# Shaping a nanobody against a PemK/MazF toxin

The target is a type II toxin-antitoxin system PemK/MazF family toxin from Micrococcaceae.

Target sequence: MPPEQNRTTHPRRPVVVLTGDHKNDDSDWPIVVVCPVSSGAQVSEYDVRIPANTGGLSSKGWARVCLIQPLDKAFLDDRIGQLEANMVDQLMANYLGYLGAI

Starting nanobody, numbered sequentially along its chain: QVQLQESGGGLVQPGGSLRLSCAASGSTSGLFAMGWYRQDPGKGRELVALILFGGFTIYAGSVKGRFTISRDNAKNTVYLEMSSLKPEDTAVYYCNALRLLPGPGYEQFWGQGTQVTVSS

This is the structural model for those sequences.
Amino acid sequence: MPPEQNRTTHPRRPVVVLTGDHKNDDSDWPIVVVCPVSSGAQVSEYDVRIPANTGGLSSKGWARVCLIQPLDKAFLDDRIGQLEANMVDQLMANYLGYLGAI
Amino acid sequence: QVQLQESGGGLVQPGGSLRLSCAASGSTSGLFAMGWYRQDPGKGRELVALILFGGFTIYAGSVKGRFTISRDNAKNTVYLEMSSLKPEDTAVYYCNALRLLPGPGYEQFWGQGTQVTVSS
């Protein structure tokens, strides 16, 4: 997780924002739901591979589905890109599997 | 806050076809998936089919190849085309919609159910 919302770079991590634009754009609602992205090896069967040069990432990463969590909007920094709808769906399908819904 | 209205159930002969519809209304912001579960008497509800907003579909193994789920994004409506129906498909079919919670997990909404009966 990014520990700070200002422009410090330490430690800064990309996230996929999963909440819809209505809640994301509501200045009175302080929370978004995010999926952290990090590099390295797959750790969980639920991790979703994000290829290099995808969604604003220059190198391969993993969406860490088991770490999906609420985040104060104040900790978000700049948008670096957008994932295709099918990849977001894969993320959500894996989350449903992790939660035991499917 | 989310209302689900199913239609299209009924009585059909083995090998026949039915089309179920489910329209979502109310506070639909944040829904990310819709679909159907079904319930045999004396059992819990089991997944039949689910469609996510990007178009990704999930089917129970027992219906794969015979049932097709689809979504009309503009109408917040999902459809289940059921073909090659078998007596084992007899159940109450419940529309289901999923919304992401601000905390961990998701919220579910259920329709009232529609009876599908496959019998000669």

Every structure and binding outcome here comes from computation rather than measurement.

## The nanobody's loops against the target's helix

Which binds more strongly, the starting nanobody or a mutant changing phenylalanine 32 to tyrosine and leucine 98 to isoleucine?

Prediction: The starting nanobody, by far. Its Phe32 in CDR1 rests on target Met92 and Leu96, and its Leu98 in CDR3 also meets Leu96. The mutant cannot be placed reliably, but an added hydroxyl or a shifted branch may fit this hydrophobic patch poorly.

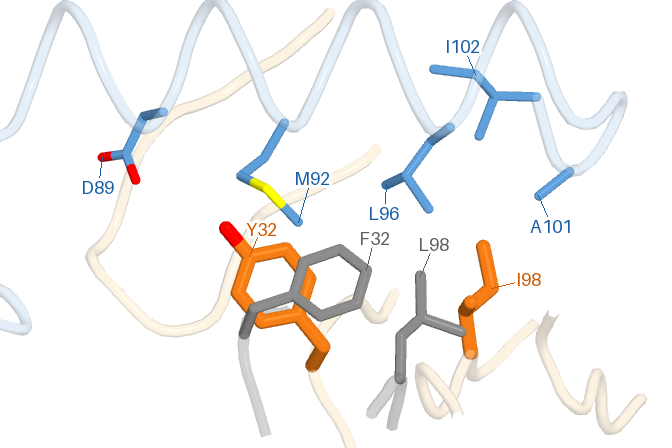
Phenylalanine 32 to tyrosine and leucine 98 to isoleucine, old side chains gray and new orange, with target Met92 and Leu96 in blue. Each close-up shows one of several predicted models, with close polar atoms joined by dashes; only those that persist from model to model count as bonds in the text.

Does changing leucine 52 to proline and isoleucine 58 to valine reduce binding?

Prediction: Yes, sharply. In CDR2, Leu52 lies against the target's helical Asp89, Met92 and Ala93, while Ile58 grazes target Ile102. No dependable complex emerges; proline may distort the loop, whose backbone hydrogen-bonds to Asp89.

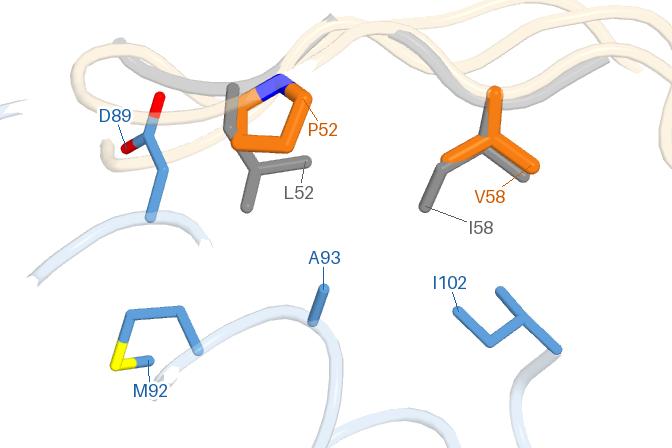
Leucine 52 to proline and isoleucine 58 to valine, overlaid on the earlier pose beside target Asp89, Met92 and Ile102.

Does changing leucine 52 to phenylalanine and glycine 103 to serine improve complementarity?

Prediction: Yes, binding improves. Phe52 keeps leucine's contacts and also reaches target Leu96, whereas CDR3 position 103 makes no lasting contact either way. Fuller coverage of the helix is a plausible reason, though the mutations are not separated here. Both enter the working design.

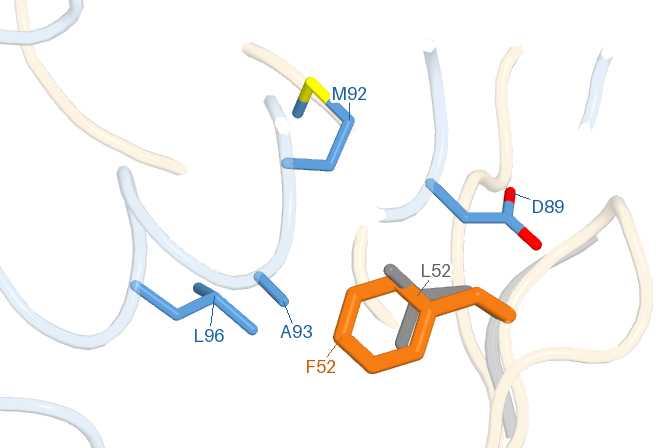
Leucine 52 to phenylalanine, with target Asp89, Met92, Ala93 and Leu96.

Which binds better, the working design or a mutant changing leucine 50 to valine, glycine 55 to alanine and tyrosine 106 to serine?

Prediction: The working design, by a wide margin. Its Tyr106 in CDR3 covers target Leu96, Leu99 and Ala101; serine only brushes the leucines. In CDR2, Val50 loses faint contacts and Ala55 keeps the backbone bond to target Asp89. Lost hydrophobic packing may outweigh a new hydrogen bond from framework Tyr37 to the target's Ala101 backbone.

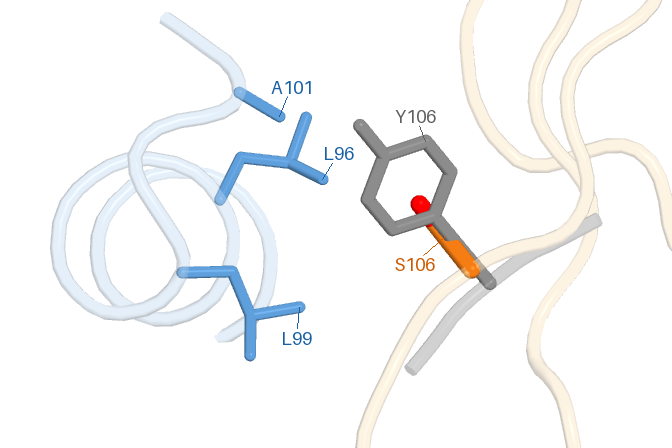
Tyrosine 106 to serine, with target Leu96, Leu99 and Ala101.

Does changing glycine 30 to aspartate and leucine 50 to tyrosine weaken binding?

Prediction: No, binding holds. Tyr50 trades light touches on target Leu96 and Ile102 for firmer contact with Ile102, while CDR1 position 30 loses a glancing contact with target Met1. With no net gain, neither mutation is kept.

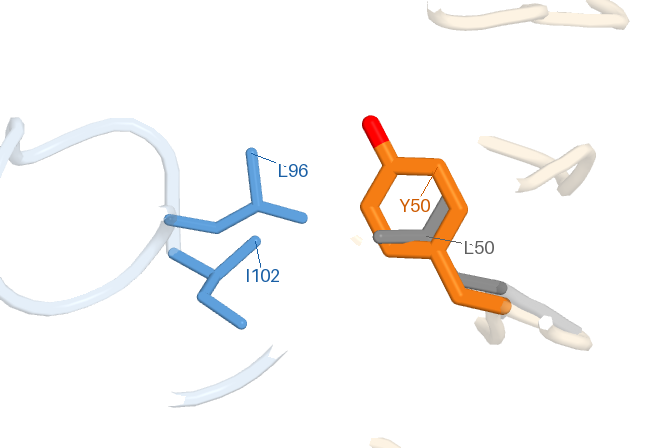
Leucine 50 to tyrosine, with target Leu96 and Ile102.

Does the fit improve on changing leucine 31 to phenylalanine, phenylalanine 32 to proline and serine 103 to glycine?

Prediction: No, binding worsens greatly, and the arrangement becomes uncertain. Nanobody Leu31 and Ser103 have little or no contact to lose, so suspicion falls on replacing the Phe32 ring that covers target Met92 and Leu96.

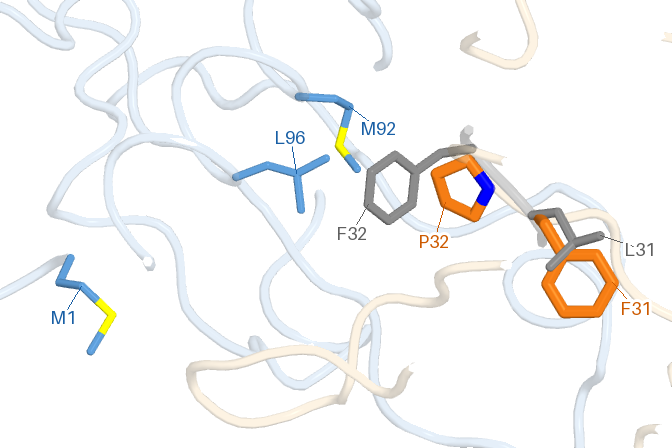
Phenylalanine 32 to proline and leucine 31 to phenylalanine, with target Met1, Met92 and Leu96.

## CDR2 at the helix, CDR3 at the strands

How does a mutant changing phenylalanine 56 to leucine and proline 104 to alanine rank against the working design?

Prediction: The mutant appears stronger. Where Pro104 only skims target Tyr95, Ala104 bonds to it through the backbone and nestles against target Val33, Ile68 and Gln69. Nanobody Gly105 gives up its bond to Tyr95, and Leu100 its packing there. Leu56 retains target Asp89 but leaves Ala93. Removing proline may let CDR3 settle closer, although either mutation could contribute. Both are kept.

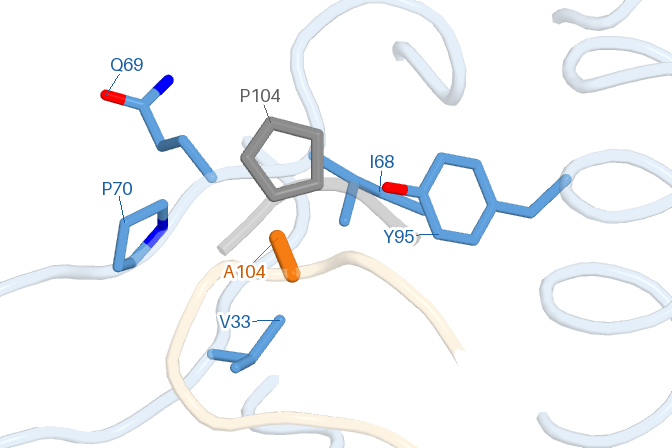
Proline 104 to alanine, with target Val33, Ile68, Gln69 and Tyr95.

Does binding fall on changing phenylalanine 52 to arginine, leucine 56 to lysine and leucine 100 to phenylalanine?

Prediction: Yes, steeply, leaving no trustworthy structure. Positive charges might seem suited to target Asp89, but Phe52 also covers nonpolar Met92, Ala93 and Leu96. A ring replacing nanobody Leu100 could also crowd target Leu18, Thr19 and Val33.

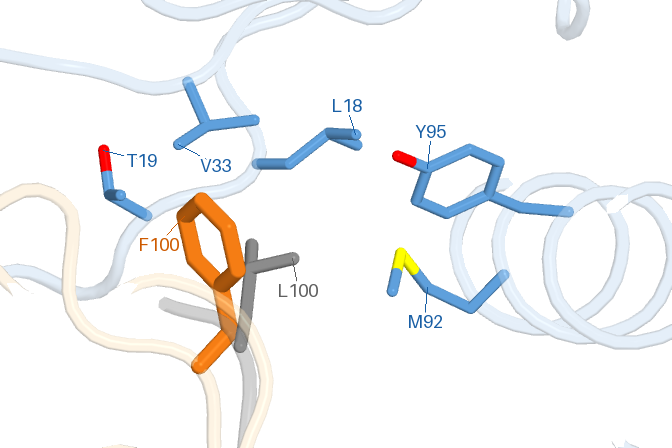
Leucine 100 to phenylalanine, overlaid on the earlier pose beside target Leu18, Thr19 and Val33.

Do the surfaces match better after changing leucine 50 to glutamate and leucine 56 to glycine?

Prediction: No, binding is much worse. In the working design, Leu50 now leans on target Ile102 and Leu56 on target Asp89. The mutant's placement is unresolved, but glutamate would put charge beside a hydrocarbon, and glycine would remove side-chain packing.

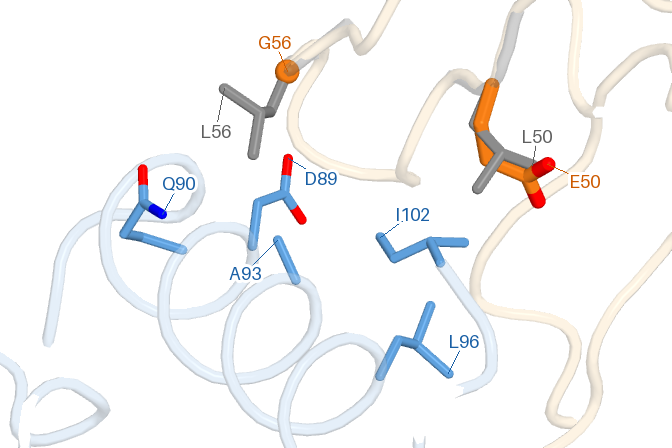
Leucine 56 to glycine and leucine 50 to glutamate, superimposed on the earlier pose near target Asp89 and Ile102.

Which holds the target more tightly, the working design or a mutant changing phenylalanine 52 to valine and glycine 105 to alanine?

Prediction: The working design, by a long way. The mutant yields no credible complex. Valine may be too short to span the helix from target Asp89 to Leu96, and Ala105 may restrict CDR3 beside target Tyr95.

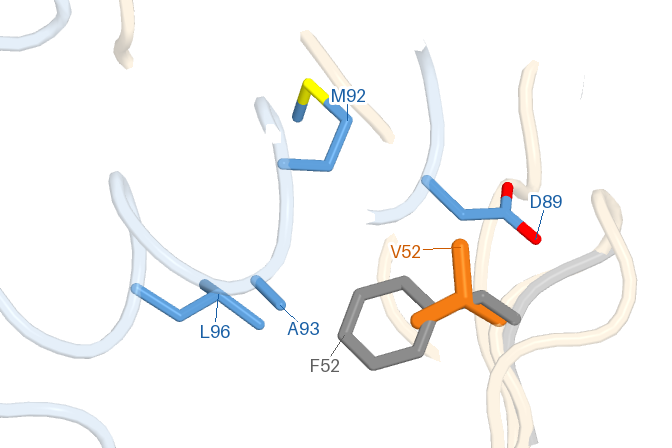
Phenylalanine 52 to valine, laid over the earlier pose with target Asp89, Met92, Ala93 and Leu96.

Does changing leucine 50 to tryptophan, phenylalanine 52 to valine and proline 102 to tyrosine reduce binding?

Prediction: Yes, severely, with no reliable geometry. Losing the Phe52 ring is again a suspect, but the larger residues could also disturb Leu50's contact with target Ile102 and Pro102's with target Trp29.

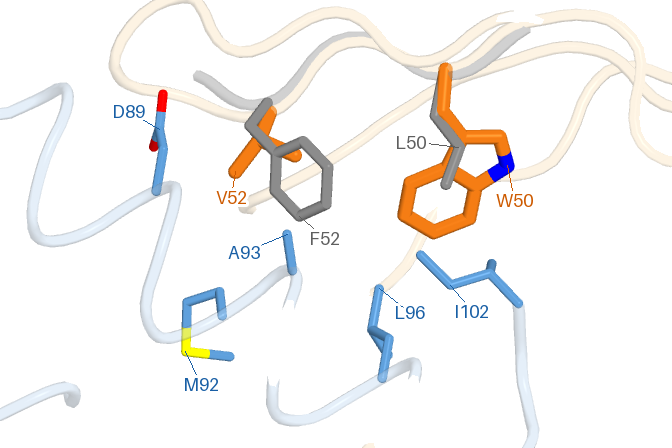
Phenylalanine 52 to valine and leucine 50 to tryptophan, overlaid on the earlier pose near target Met92, Leu96 and Ile102.

## Along CDR3 and its neighbouring loops

Does changing proline 102 to leucine and serine 103 to threonine improve complementarity?

Prediction: No, binding is essentially unchanged. Leu102 still meets target Trp29, and Thr103, like serine, grazes target Pro70. Nanobody Tyr37 gains a bond to target Ala101, while Ala104 loses its packing on target Val33. The working design stands.

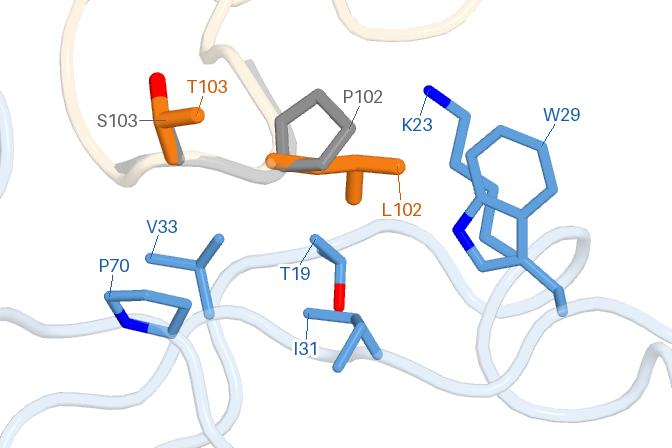
Proline 102 to leucine and serine 103 to threonine, with target Trp29 and Pro70.

Which binds more strongly, the working design or a mutant changing serine 29 to aspartate, leucine 31 to isoleucine and tyrosine 106 to valine?

Prediction: The mutant appears stronger. Val106 keeps target Leu96 and Leu99 and exchanges Ala101 for Tyr95. Nanobody Tyr37 bonds to the target's Ala101 backbone, and Leu100 shifts from target Thr19 to Met92. The mutated CDR1 positions remain peripheral. Valine may preserve hydrophobic packing that serine cannot, though its effect is not isolated. All three mutations carry forward.

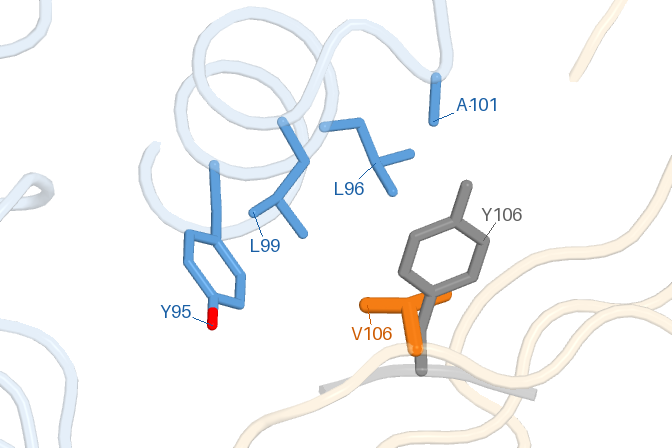
Tyrosine 106 to valine, with target Tyr95, Leu96, Leu99 and Ala101.

Does changing glycine 55 to asparagine and alanine 104 to leucine weaken binding?

Prediction: Yes, it does. Asn55 keeps the backbone bond to target Asp89, and Leu104 adds target Pro70 to alanine's contacts. Nanobody Asp29 and Leu100 gain packing on target His22 and Tyr95, respectively. However, Tyr37 loses its bond and Val106 loses target Tyr95 and Leu99, suggesting that added bulk displaces other parts of the nanobody.

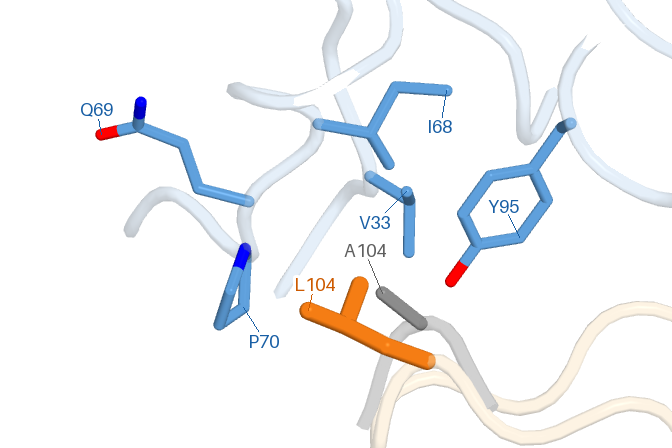
Alanine 104 to leucine, with target Val33, Ile68, Gln69, Pro70 and Tyr95.

## CDR2 around target Asp89

Does changing phenylalanine 53 to leucine and serine 103 to glycine improve the fit?

Prediction: No, binding stays about level. Before and after, nanobody position 53 only brushes target Asp89, and position 103 target Pro70, so these side chains probably contribute little. Neither mutation is adopted.

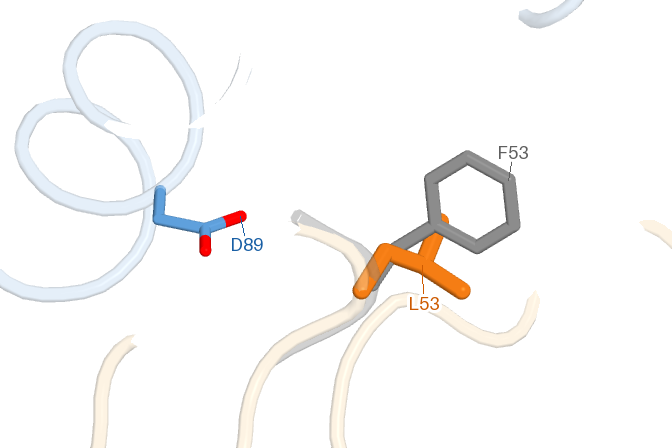
Phenylalanine 53 to leucine, with target Asp89.

How does a mutant changing phenylalanine 52 to asparagine and leucine 56 to tyrosine compare with the working design?

Prediction: The working design binds far more strongly. The mutant has no convincing placement. Because earlier designs accommodate a ring at position 56, beside target Asp89, the likelier cause is small, polar asparagine replacing Phe52 over target Met92 and Leu96.

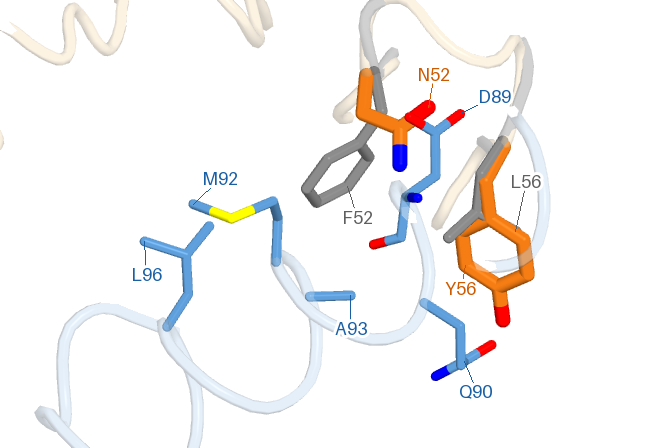
Phenylalanine 52 to asparagine and leucine 56 to tyrosine, overlaid on the earlier pose near target Asp89, Met92 and Leu96.

## The whole interface

The best design carries Asp29, Ile31, Phe52, Leu56, Ser103, Ala104 and Val106, and is predicted to bind far better than the start.

Final sequence: QVQLQESGGGLVQPGGSLRLSCAASGSTDGIFAMGWYRQDPGKGRELVALIFFGGLTIYAGSVKGRFTISRDNAKNTVYLEMSSLKPEDTAVYYCNALRLLPSAGVEQFWGQGTQVTVSS

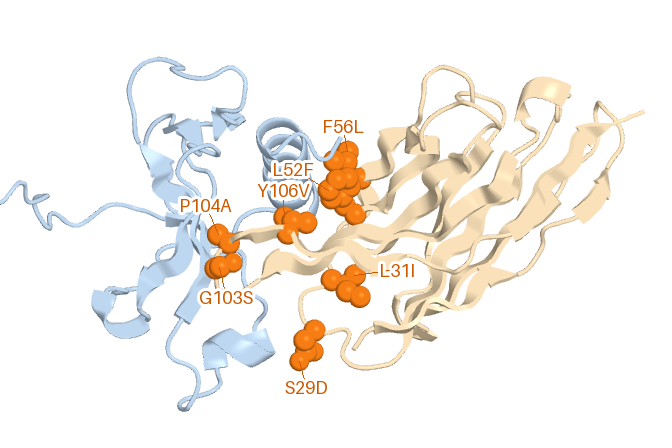
The final complex, target pale blue and nanobody pale orange, with mutated side chains as orange spheres.

What does this target want? The predictions favor hydrophobic cover for its helix around Met92 and Leu96, supplied by nanobody Phe32, Phe52, Leu98 and Val106. Hydrogen bonds flank that patch, from the backbone of nanobody residues 54 to 56 to target Asp89, and from framework Tyr37 to target Ala101, while framework Leu47 meets target Ile102.

In CDR3, they favor leucine at 100 against target Leu18 and Val33, proline or leucine at 102 against target Trp29, and a small alanine at 104 whose backbone bonds to target Tyr95. Nanobody positions 53 and 103 look more forgiving. Since the mutations come in groups, the cautions are inferences: avoid proline at 32 or 52, short or polar residues at 52 or serine at 106, bulk at 104, and charge against the hydrophobic patch.